# Side-chain swaps in a minibinder against RecX

The target was the regulatory protein RecX from a bacterium of the FCB group, possibly a single domain of it. The site was a mostly helical surface with aromatic and aliphatic side chains among charged and polar ones.

Target sequence: MHNPKNIPLEEILNKMRKYCAFQERCVSDVKKKIDKFLVSKNDKIQIINSLTIERYIDEERFAISYCQGKFNTKKWGKQKITNELIKKKISRENIETAINSISKIDYIKSLNNLIDFKIKFIKDKDVFKRNGKLARFLLQRGYEFDIIWNQINKNKIKNE

Starting 64-residue minibinder: MTERQRRLERLLDAADELHAERGITISPETFKRWAAKINAAADPDEVAEVIEQFRREARRLRAQ

Structure prediction before any mutation:
């Protein structure tokens, strides 16, 4: 595909610098943004390389920031964060680094806060039905089954 | 959604059906054992077999 020479490459690069300065961006985000311009494959590679050398793009920094952001603001579990980072084509190594930045204490605390929040909206009085709905809710938010089941069943409410 | 999550959702669905149809309530300990078993399944045929075994065992214990 040919660049129609409507916008100089340096101008596109400057637009990408501003795009990356506004918010942490990964390579895949920047590639999608570049695709709105008619640029050759070689020019796209050059723009990505320049942004990386200049530290506008750092995939490890992005992964950590994304992970912490989603965990702290959306209360996502590690499985959901991992899946979203895979969709963004983040390397396995950078995903592992990001996931490991969440402390175990904070993770369990977030899970318990979600349980306390969600239980208020479950109308079922049957403990089995209630625990099933809690488990589904937490699985969908990306928490691991073993930790979910352990925390749900620590409740002092008797199982029927 | 991961494969492990899909398997657990299927096991939860089976438990809900047993509860709705027969009033069967699966203990937390029993469900945890079957969750481990379904996650250890090697392929989709084995997943389906674990779910059928789960249903059969739950119904058998209710009949006692």
């Amino acid at each position: 595909m040919h660049n129609p020479k409507n916008i100089p490459l340096e101008e596109i690069l400057n637009k990408m610098r501003k795009y990356c300065a506004f918010q942490e961006r990964c390579v895949s985000d920047v590639k999608k943004k570049i695709d709105k311009f008619l640029v050759s494959k070689n020019d796209k590679i050059q723009i990505i390389n320049s942004l990386t050398i200049e530290r506008y793009i750092d995939e490890e920094r992005f992964a950590i920031s994304y992970c912490q952001g989603k965990f702290n603001t959306k209360k996502w579990g590690k499985q959901k964060i991992t899946n979203e980072l895979i969709k963004k084509k983040i390397s396995r190594e950078n995903i592992e680094t990001a996931i490991n930045s969440i402390s175990k204490i904070d993770y369990i605390k977030s899970l318990n806060n979600l349980i306390d929040f969600k239980i208020k909206f479950i109308k079922d009085k049957d403990v089995f039905k209630r625990n099933g709905k809690l488990a589904r809710f937490l699985l969908q938010r990306g928490y691991e089954f073993d930790i979910i089941w352990n925390q749900i069943n620590k409740n002092k409410i008797k199982n029927e | 959604m991961t494969e492990r999550q899909r398997r657990l959702e299927r096991l939860l669905d089976a438990a809900d059906e047993l509860h709705a149809e027969r009033g069967i309530t699966i203990s937390p300990e029993t469900f945890k054992r079957w969750a481990a078993k379904i996650n250890a399944a090697a392929d989709p045929d084995e997943v389906a077999e674990v779910i059928e075994q789960f249903r059969r065992e739950a119904r058998r214990l209710r009949a006692q």

All structures and binding effects here came from computation, not measurement. The starting design had no reliably predicted position on the target. Each variant was built on the best design so far and compared with it.

## 1. Ala15 to Val

The grip of the Ala15 to Val variant on the target was predicted to loosen. The swap put a bulkier, branched side chain in the binder's first helix. Neither version docked convincingly, so contacts could not explain the decline.

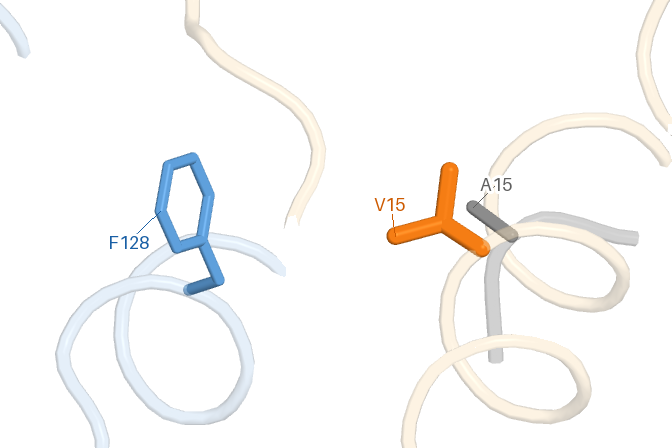
Ala15 to Val near target Phe128, with the old side chain in gray, the new one in orange and the target in blue. Throughout, dashed lines are the polar contacts of just the one model drawn; the text follows the consensus of the predictions, so the two can differ.

## 2. Leu12 to Met, Ala15 to Glu and Phe31 to His

For predicted binding, these swaps were detrimental. They added flexibility and charge to the first helix and a more polar ring to the second. The binder's placement remained uncertain, and no swap could be singled out.

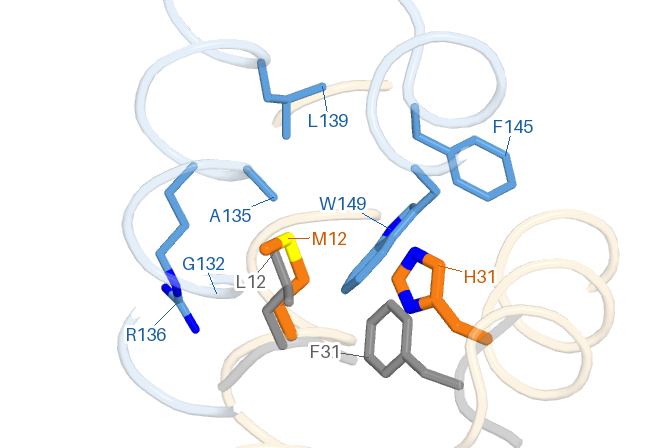
Leu12 to Met and Phe31 to His, with target Arg136, Leu139, Phe145 and Trp149.

## 3. Pro28 to Gly

With Pro28 to Gly, the binder likely ranked below the best design so far. Glycine frees the backbone where proline restrains it, which may have unsettled the start of the second helix. There was no dependable pose to check this against.

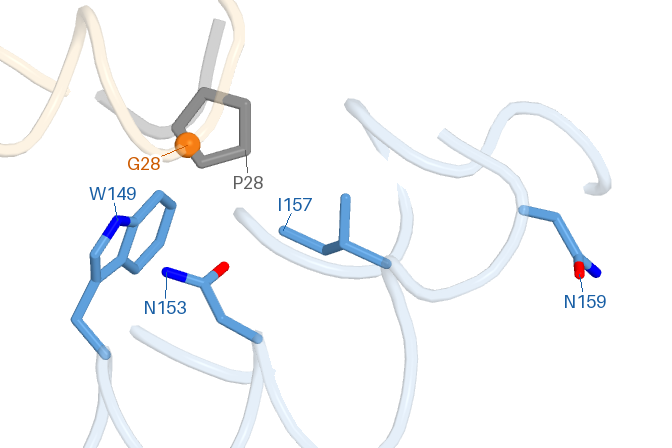
Pro28 to Gly, with target Trp149, Asn153, Ile157 and Asn159.

## 4. Glu9 to Ser, Thr25 to Val and Pro28 to Asp

This combination was likely a setback. It removed a charge from the first helix and a hydroxyl from the connecting loop, and put an acid in the second helix. Docking was again too uncertain to suggest a cause, and the starting design stayed in place.

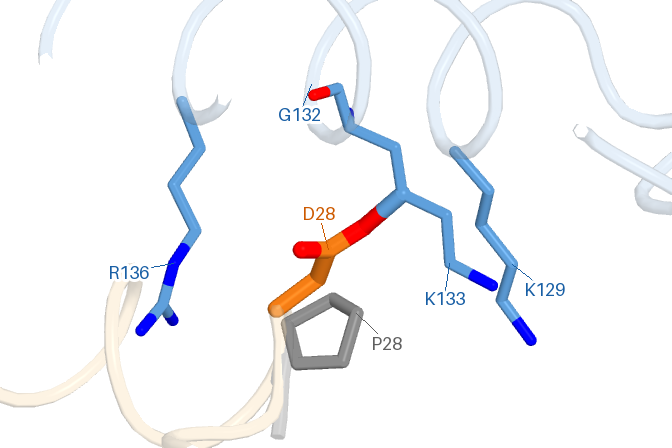
Pro28 to Asp, with the old binder laid onto the new pose beside target Lys129, Gly132, Lys133 and Arg136.

## 5. Phe31 to Tyr

The modelled grip of the Phe31 to Tyr variant tightened greatly. The binder now had a well-defined pose, with Tyr31 in its second helix resting against target Phe128, Phe145 and Trp149. An aromatic ring is a natural partner for such a cluster, but phenylalanine has one too, and the contacts did not show why the added hydroxyl mattered. This variant became the best design so far.

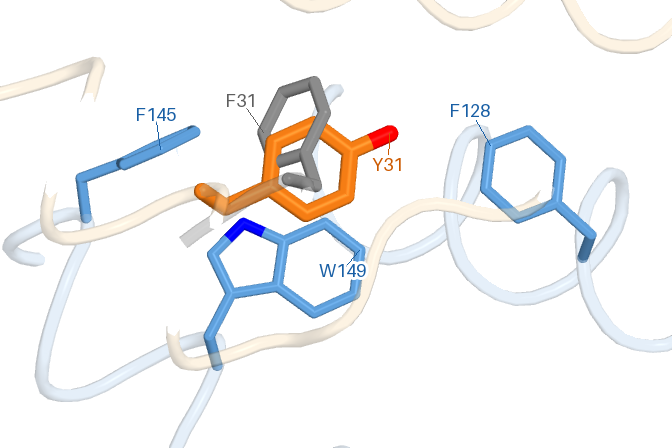
Phe31 to Tyr, with target Phe128, Phe145 and Trp149.

## 6. His19 to Asp

For predicted binding, His19 to Asp was severely detrimental. In the first helix, His19 had hydrogen-bonded to target Asp126 and packed against it, Phe128 and Lys129. With aspartate, the binder no longer docked reliably. The swap probably cost both ring packing and a hydrogen-bond donor, while setting one negative charge against another.

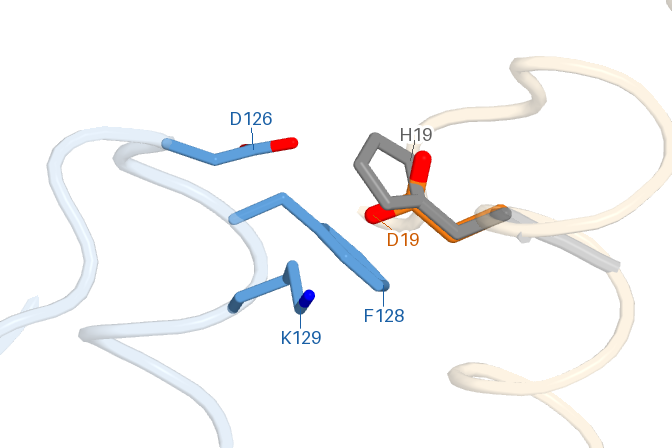
His19 to Asp, with the variant laid onto the earlier design's pose beside target Asp126, Phe128 and Lys129.

## 7. Tyr31 to Trp

With Tyr31 to Trp, the binder likely ranked below the best design so far. Tryptophan kept target Phe145 and Trp149 but lost Phe128. Binder His19 also lost its contact with Lys129, Thr25 its contact with Phe128, and Lys32 its hydrogen bond to Asn150. The larger ring seemed to shift the fit of the surrounding interface.

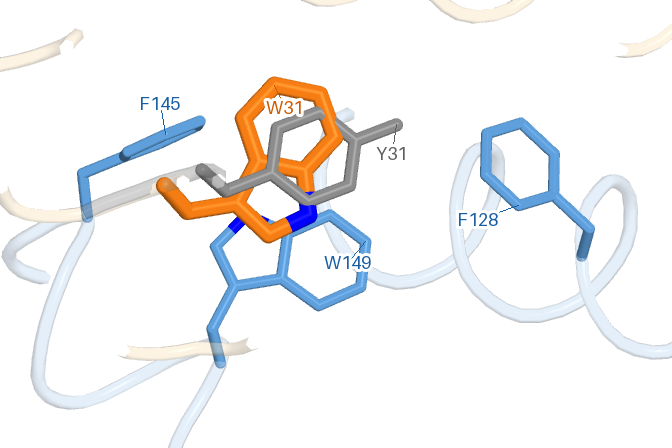
Tyr31 to Trp, with target Phe128, Phe145 and Trp149.

## 8. Thr2 to Asn

Thr2 to Asn was likely a wash. Near the binder's N-terminus, threonine had only grazed target Asn83, whereas asparagine packed against it. Binder Leu11 also reached target Phe145. These added contacts brought no clear predicted benefit, and the swap was not kept.

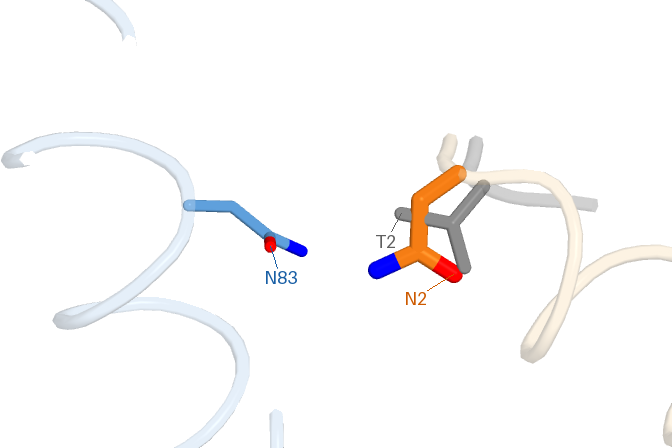
Thr2 to Asn, with target Asn83.

## 9. Gln5 to Leu

The computed grip of the Gln5 to Leu variant neither tightened nor loosened. Both side chains lay against target Leu139 from early in the first helix, and binder Leu11 again gained contact with Phe145. A more hydrophobic partner for Leu139 apparently offered little, so Gln5 stayed.

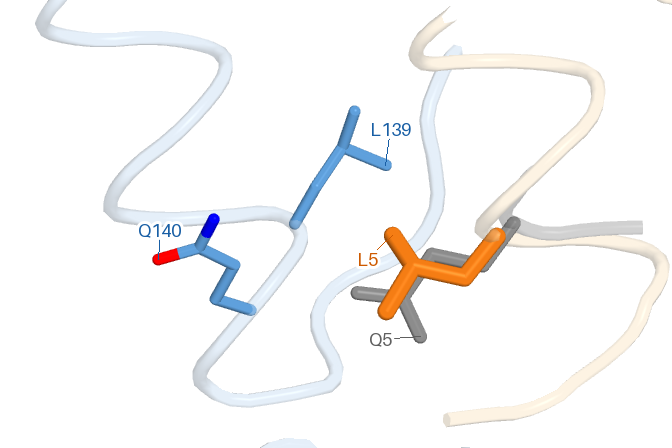
Gln5 to Leu, with target Leu139 and Gln140.

## 10. Lys32 to Ile

For predicted binding, Lys32 to Ile was beneficial. Lysine, in the second helix, had packed against target Asp146 and hydrogen-bonded to Asn150. Isoleucine gave up that bond, kept Asp146 and added Trp149, suggesting that covering the indole ring was worth more than the polar link. Binder Leu11 also met Phe145, though it had done so in neutral variants too. Ile32 was carried forward.

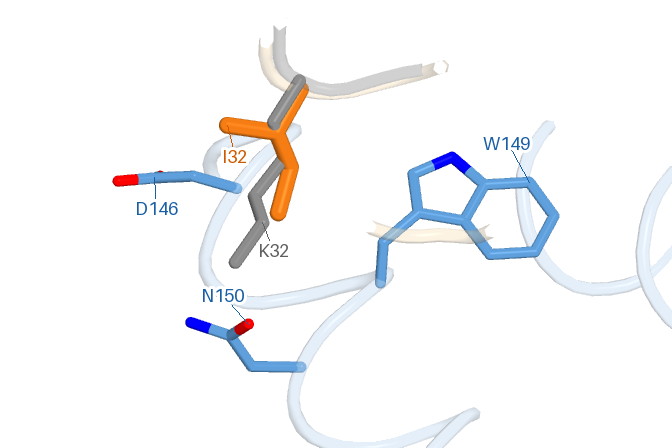
Lys32 to Ile, with target Asp146, Trp149 and Asn150.

## 11. Arg4 to Glu, Gln5 to Glu and Ile32 to Lys

With these swaps, the binder likely ranked below the best design so far. Position 4 still only brushed target Gln79. Glu5 packed against Leu139 and Gln140 but lacked the hydrogen bond that Gln5 by then made to the Leu139 backbone. Lys32 regained Asn150 and lost Trp149. Undoing the previous gain plausibly contributed, although the new acids could have too.

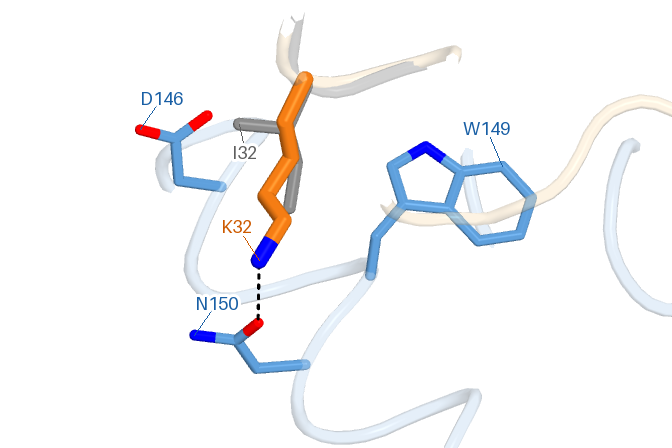
Ile32 to Lys, with target Asp146, Trp149 and Asn150.

## 12. Arg4 to Gln, Ala15 to Gly and Ala35 to Gly

This combination was likely an improvement. Positions 4 and 15 stayed in only slight contact with target Gln79 and Phe128, respectively, while position 35 in the second helix went from packing against Phe145 to skimming it. Elsewhere, binder Leu12 gained contact with Trp149, and Glu29 a hydrogen bond to Asn153. Smaller side chains may have let the helices settle more favorably, but no swap could be credited alone. All three were kept.

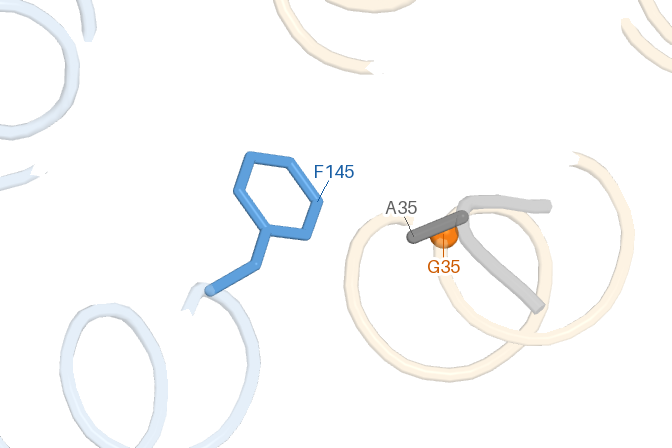
Ala35 to Gly, with target Phe145.

## 13. Leu8 to Arg, Gly15 to Ala and His19 to Gln

The predicted grip of this variant loosened sharply, and its pose became unreliable. Binder Leu8 had packed against target Leu139 and Phe145, an oily surface that a charged arginine would be expected to suit poorly. Glutamine removed the His19 ring from beside Asp126, Phe128 and Lys129. Either was a plausible cause, whereas Ala15 had been present in well-docked designs.

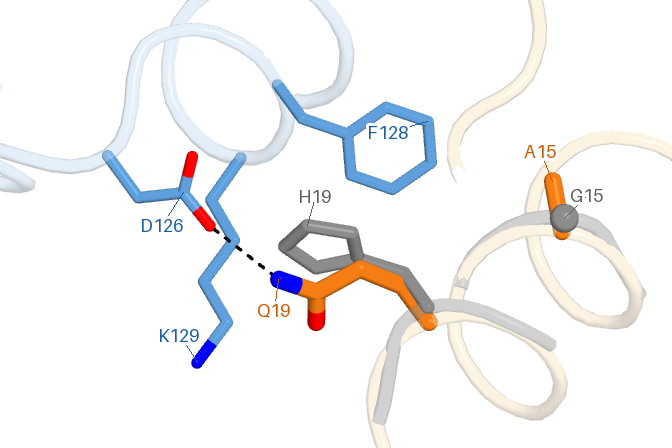
His19 to Gln and Gly15 to Ala, with target Asp126, Phe128 and Lys129.

## 14. Asp13 to Tyr, Pro28 to Glu and Ile32 to Tyr

For predicted binding, these swaps were strongly detrimental. Asp13, in the first helix, had formed a salt bridge with target Arg136, which tyrosine hardly reached. Glu28 kept proline's contacts with Trp149 and Asn153, but Tyr32 lost Trp149 and retained only Asp146.

Binder Leu11 also lost Phe145, and Glu29 its bond to Asn153. New packing of binder Glu9 against Gln140 and Leu12 against Ala135 did not compensate. The lost charge pair and reduced cover on Trp149 were reasonable suspects, though their effects could not be separated.

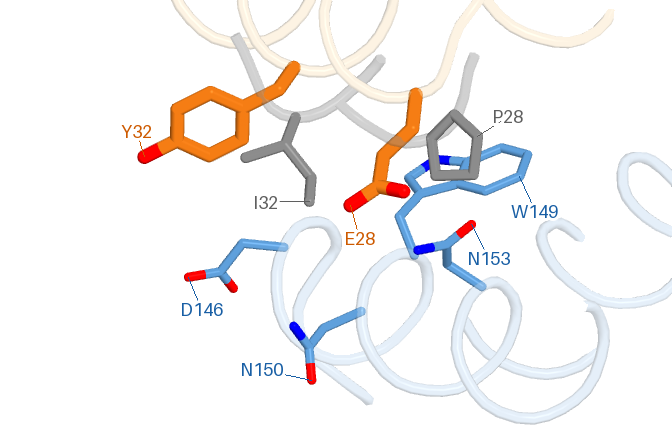
Pro28 to Glu and Ile32 to Tyr, with target Asp146, Trp149, Asn150 and Asn153.

## 15. Gln5 to Ser

With Gln5 to Ser, the binder likely ranked alongside the best design so far. Serine still touched target Leu139 but made no hydrogen bond to its backbone. That bond therefore seemed to contribute little, and the swap was not adopted.

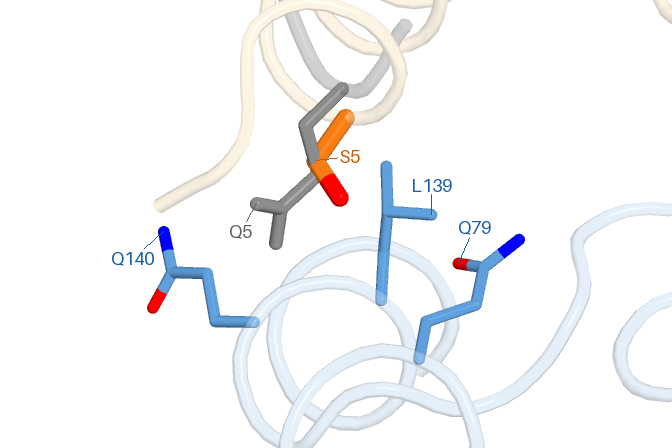
Gln5 to Ser, with target Gln79, Leu139 and Gln140.

## 16. Asp13 to Glu, Tyr31 to Val and Gly35 to Ala

This combination was likely a major setback, and it left no trustworthy pose. Valine was probably too short to span target Phe128, Phe145 and Trp149 as Tyr31 had. Glu13 kept the charge that had paired with Arg136 but changed its reach, and Ala35 restored a residue tolerated earlier. Loss of the ring was the most plausible cause, though it was not isolated.

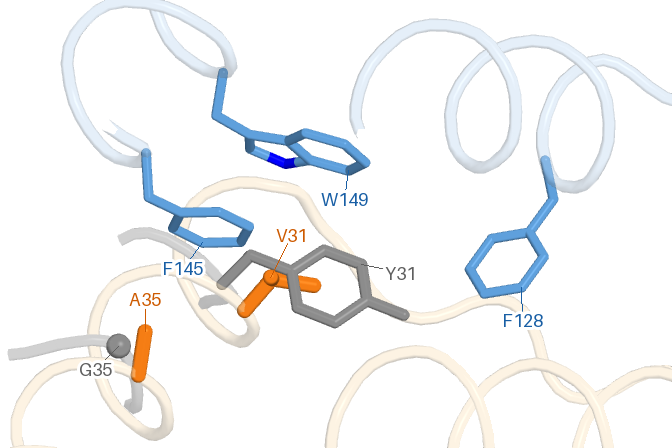
Tyr31 to Val and Gly35 to Ala, with target Phe128, Phe145 and Trp149.

## 17. Tyr31 to Phe

The modelled grip of the Tyr31 to Phe variant was essentially unchanged. Phenylalanine met the same target residues, Phe128, Phe145 and Trp149, so the hydroxyl appeared dispensable here. The same difference had mattered greatly in the starting design; perhaps the swaps adopted since then supported the pose well enough without it. Tyr31 was retained.

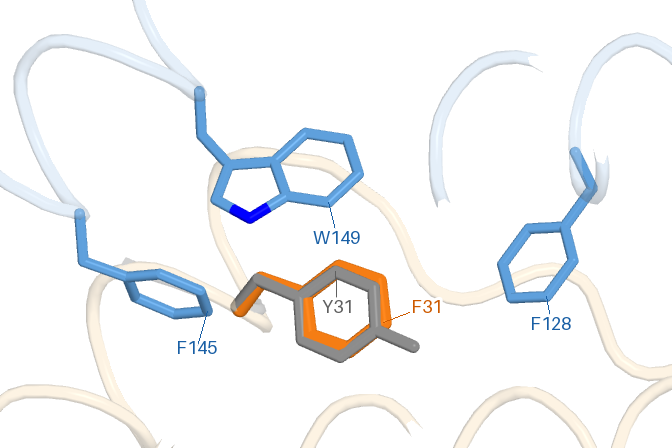
Tyr31 to Phe, with target Phe128, Phe145 and Trp149.

## 18. Leu8 to Phe

For predicted binding, Leu8 to Phe was neutral. The ring packed against target Leu139 and Phe145 as leucine had, and binder Glu9 gained contact with Leu139. This patch seemed to accept either hydrophobic side chain without rewarding extra bulk, so Leu8 stayed.

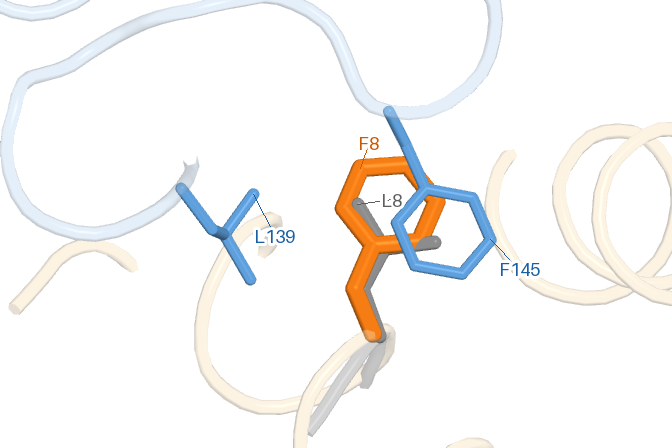
Leu8 to Phe, with target Leu139 and Phe145.

## 19. Gln5 to His

With Gln5 to His, the binder likely ranked level with the best design so far. Histidine lost the hydrogen bond to the backbone of target Leu139, kept the packing and also touched Gln140. Like leucine and serine, it pointed to a tolerant position, and it was not kept.

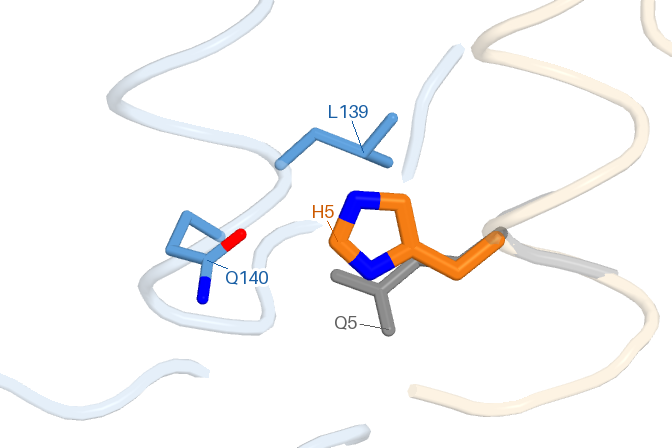
Gln5 to His, with target Leu139 and Gln140.

## The resulting design

The overall best was variant 12, which differed from the start by Arg4 to Gln, Ala15 to Gly, Phe31 to Tyr, Lys32 to Ile and Ala35 to Gly. It was predicted to bind far better, with a confidently modelled interface.

Final sequence: MTEQQRRLERLLDAGDELHAERGITISPETYIRWGAKINAAADPDEVAEVIEQFRREARRLRAQ

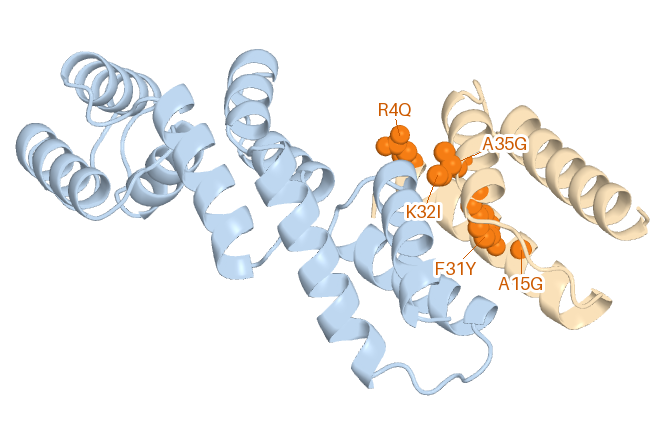
The final complex, with the target in pale blue, the binder in pale orange and side chains that differ from the start as orange spheres.

## What the predictions favored against RecX

The predictions favored hydrophobic cover over target Phe128, Leu139, Phe145 and Trp149. Binder position 31 called for a tyrosine-sized ring, with phenylalanine comparable only in the improved design. At position 32, isoleucine against Trp149 was preferred to lysine, and position 8 accepted leucine or phenylalanine. Binder Leu11, Leu12, Thr25, Ile26 and Pro28 completed this packing. Glycines at 15 and 35 were favored as a set with Gln4.

Around that core, the favored design paired binder His19 with target Asp126, and binder Asp13 and Asp16 with Arg136. Binder Glu9 and Glu29 hydrogen-bonded to Gln140 and Asn153, respectively. Positions 2 and 5 tolerated the single swaps tried, without gain.

The clearest things to avoid were aspartate at 19 and tryptophan at 31. Arginine at 8, glutamine at 19, valine at 31 and tyrosine at 13 or 32 also warranted caution, though each appeared only in a combination predicted to bind much worse.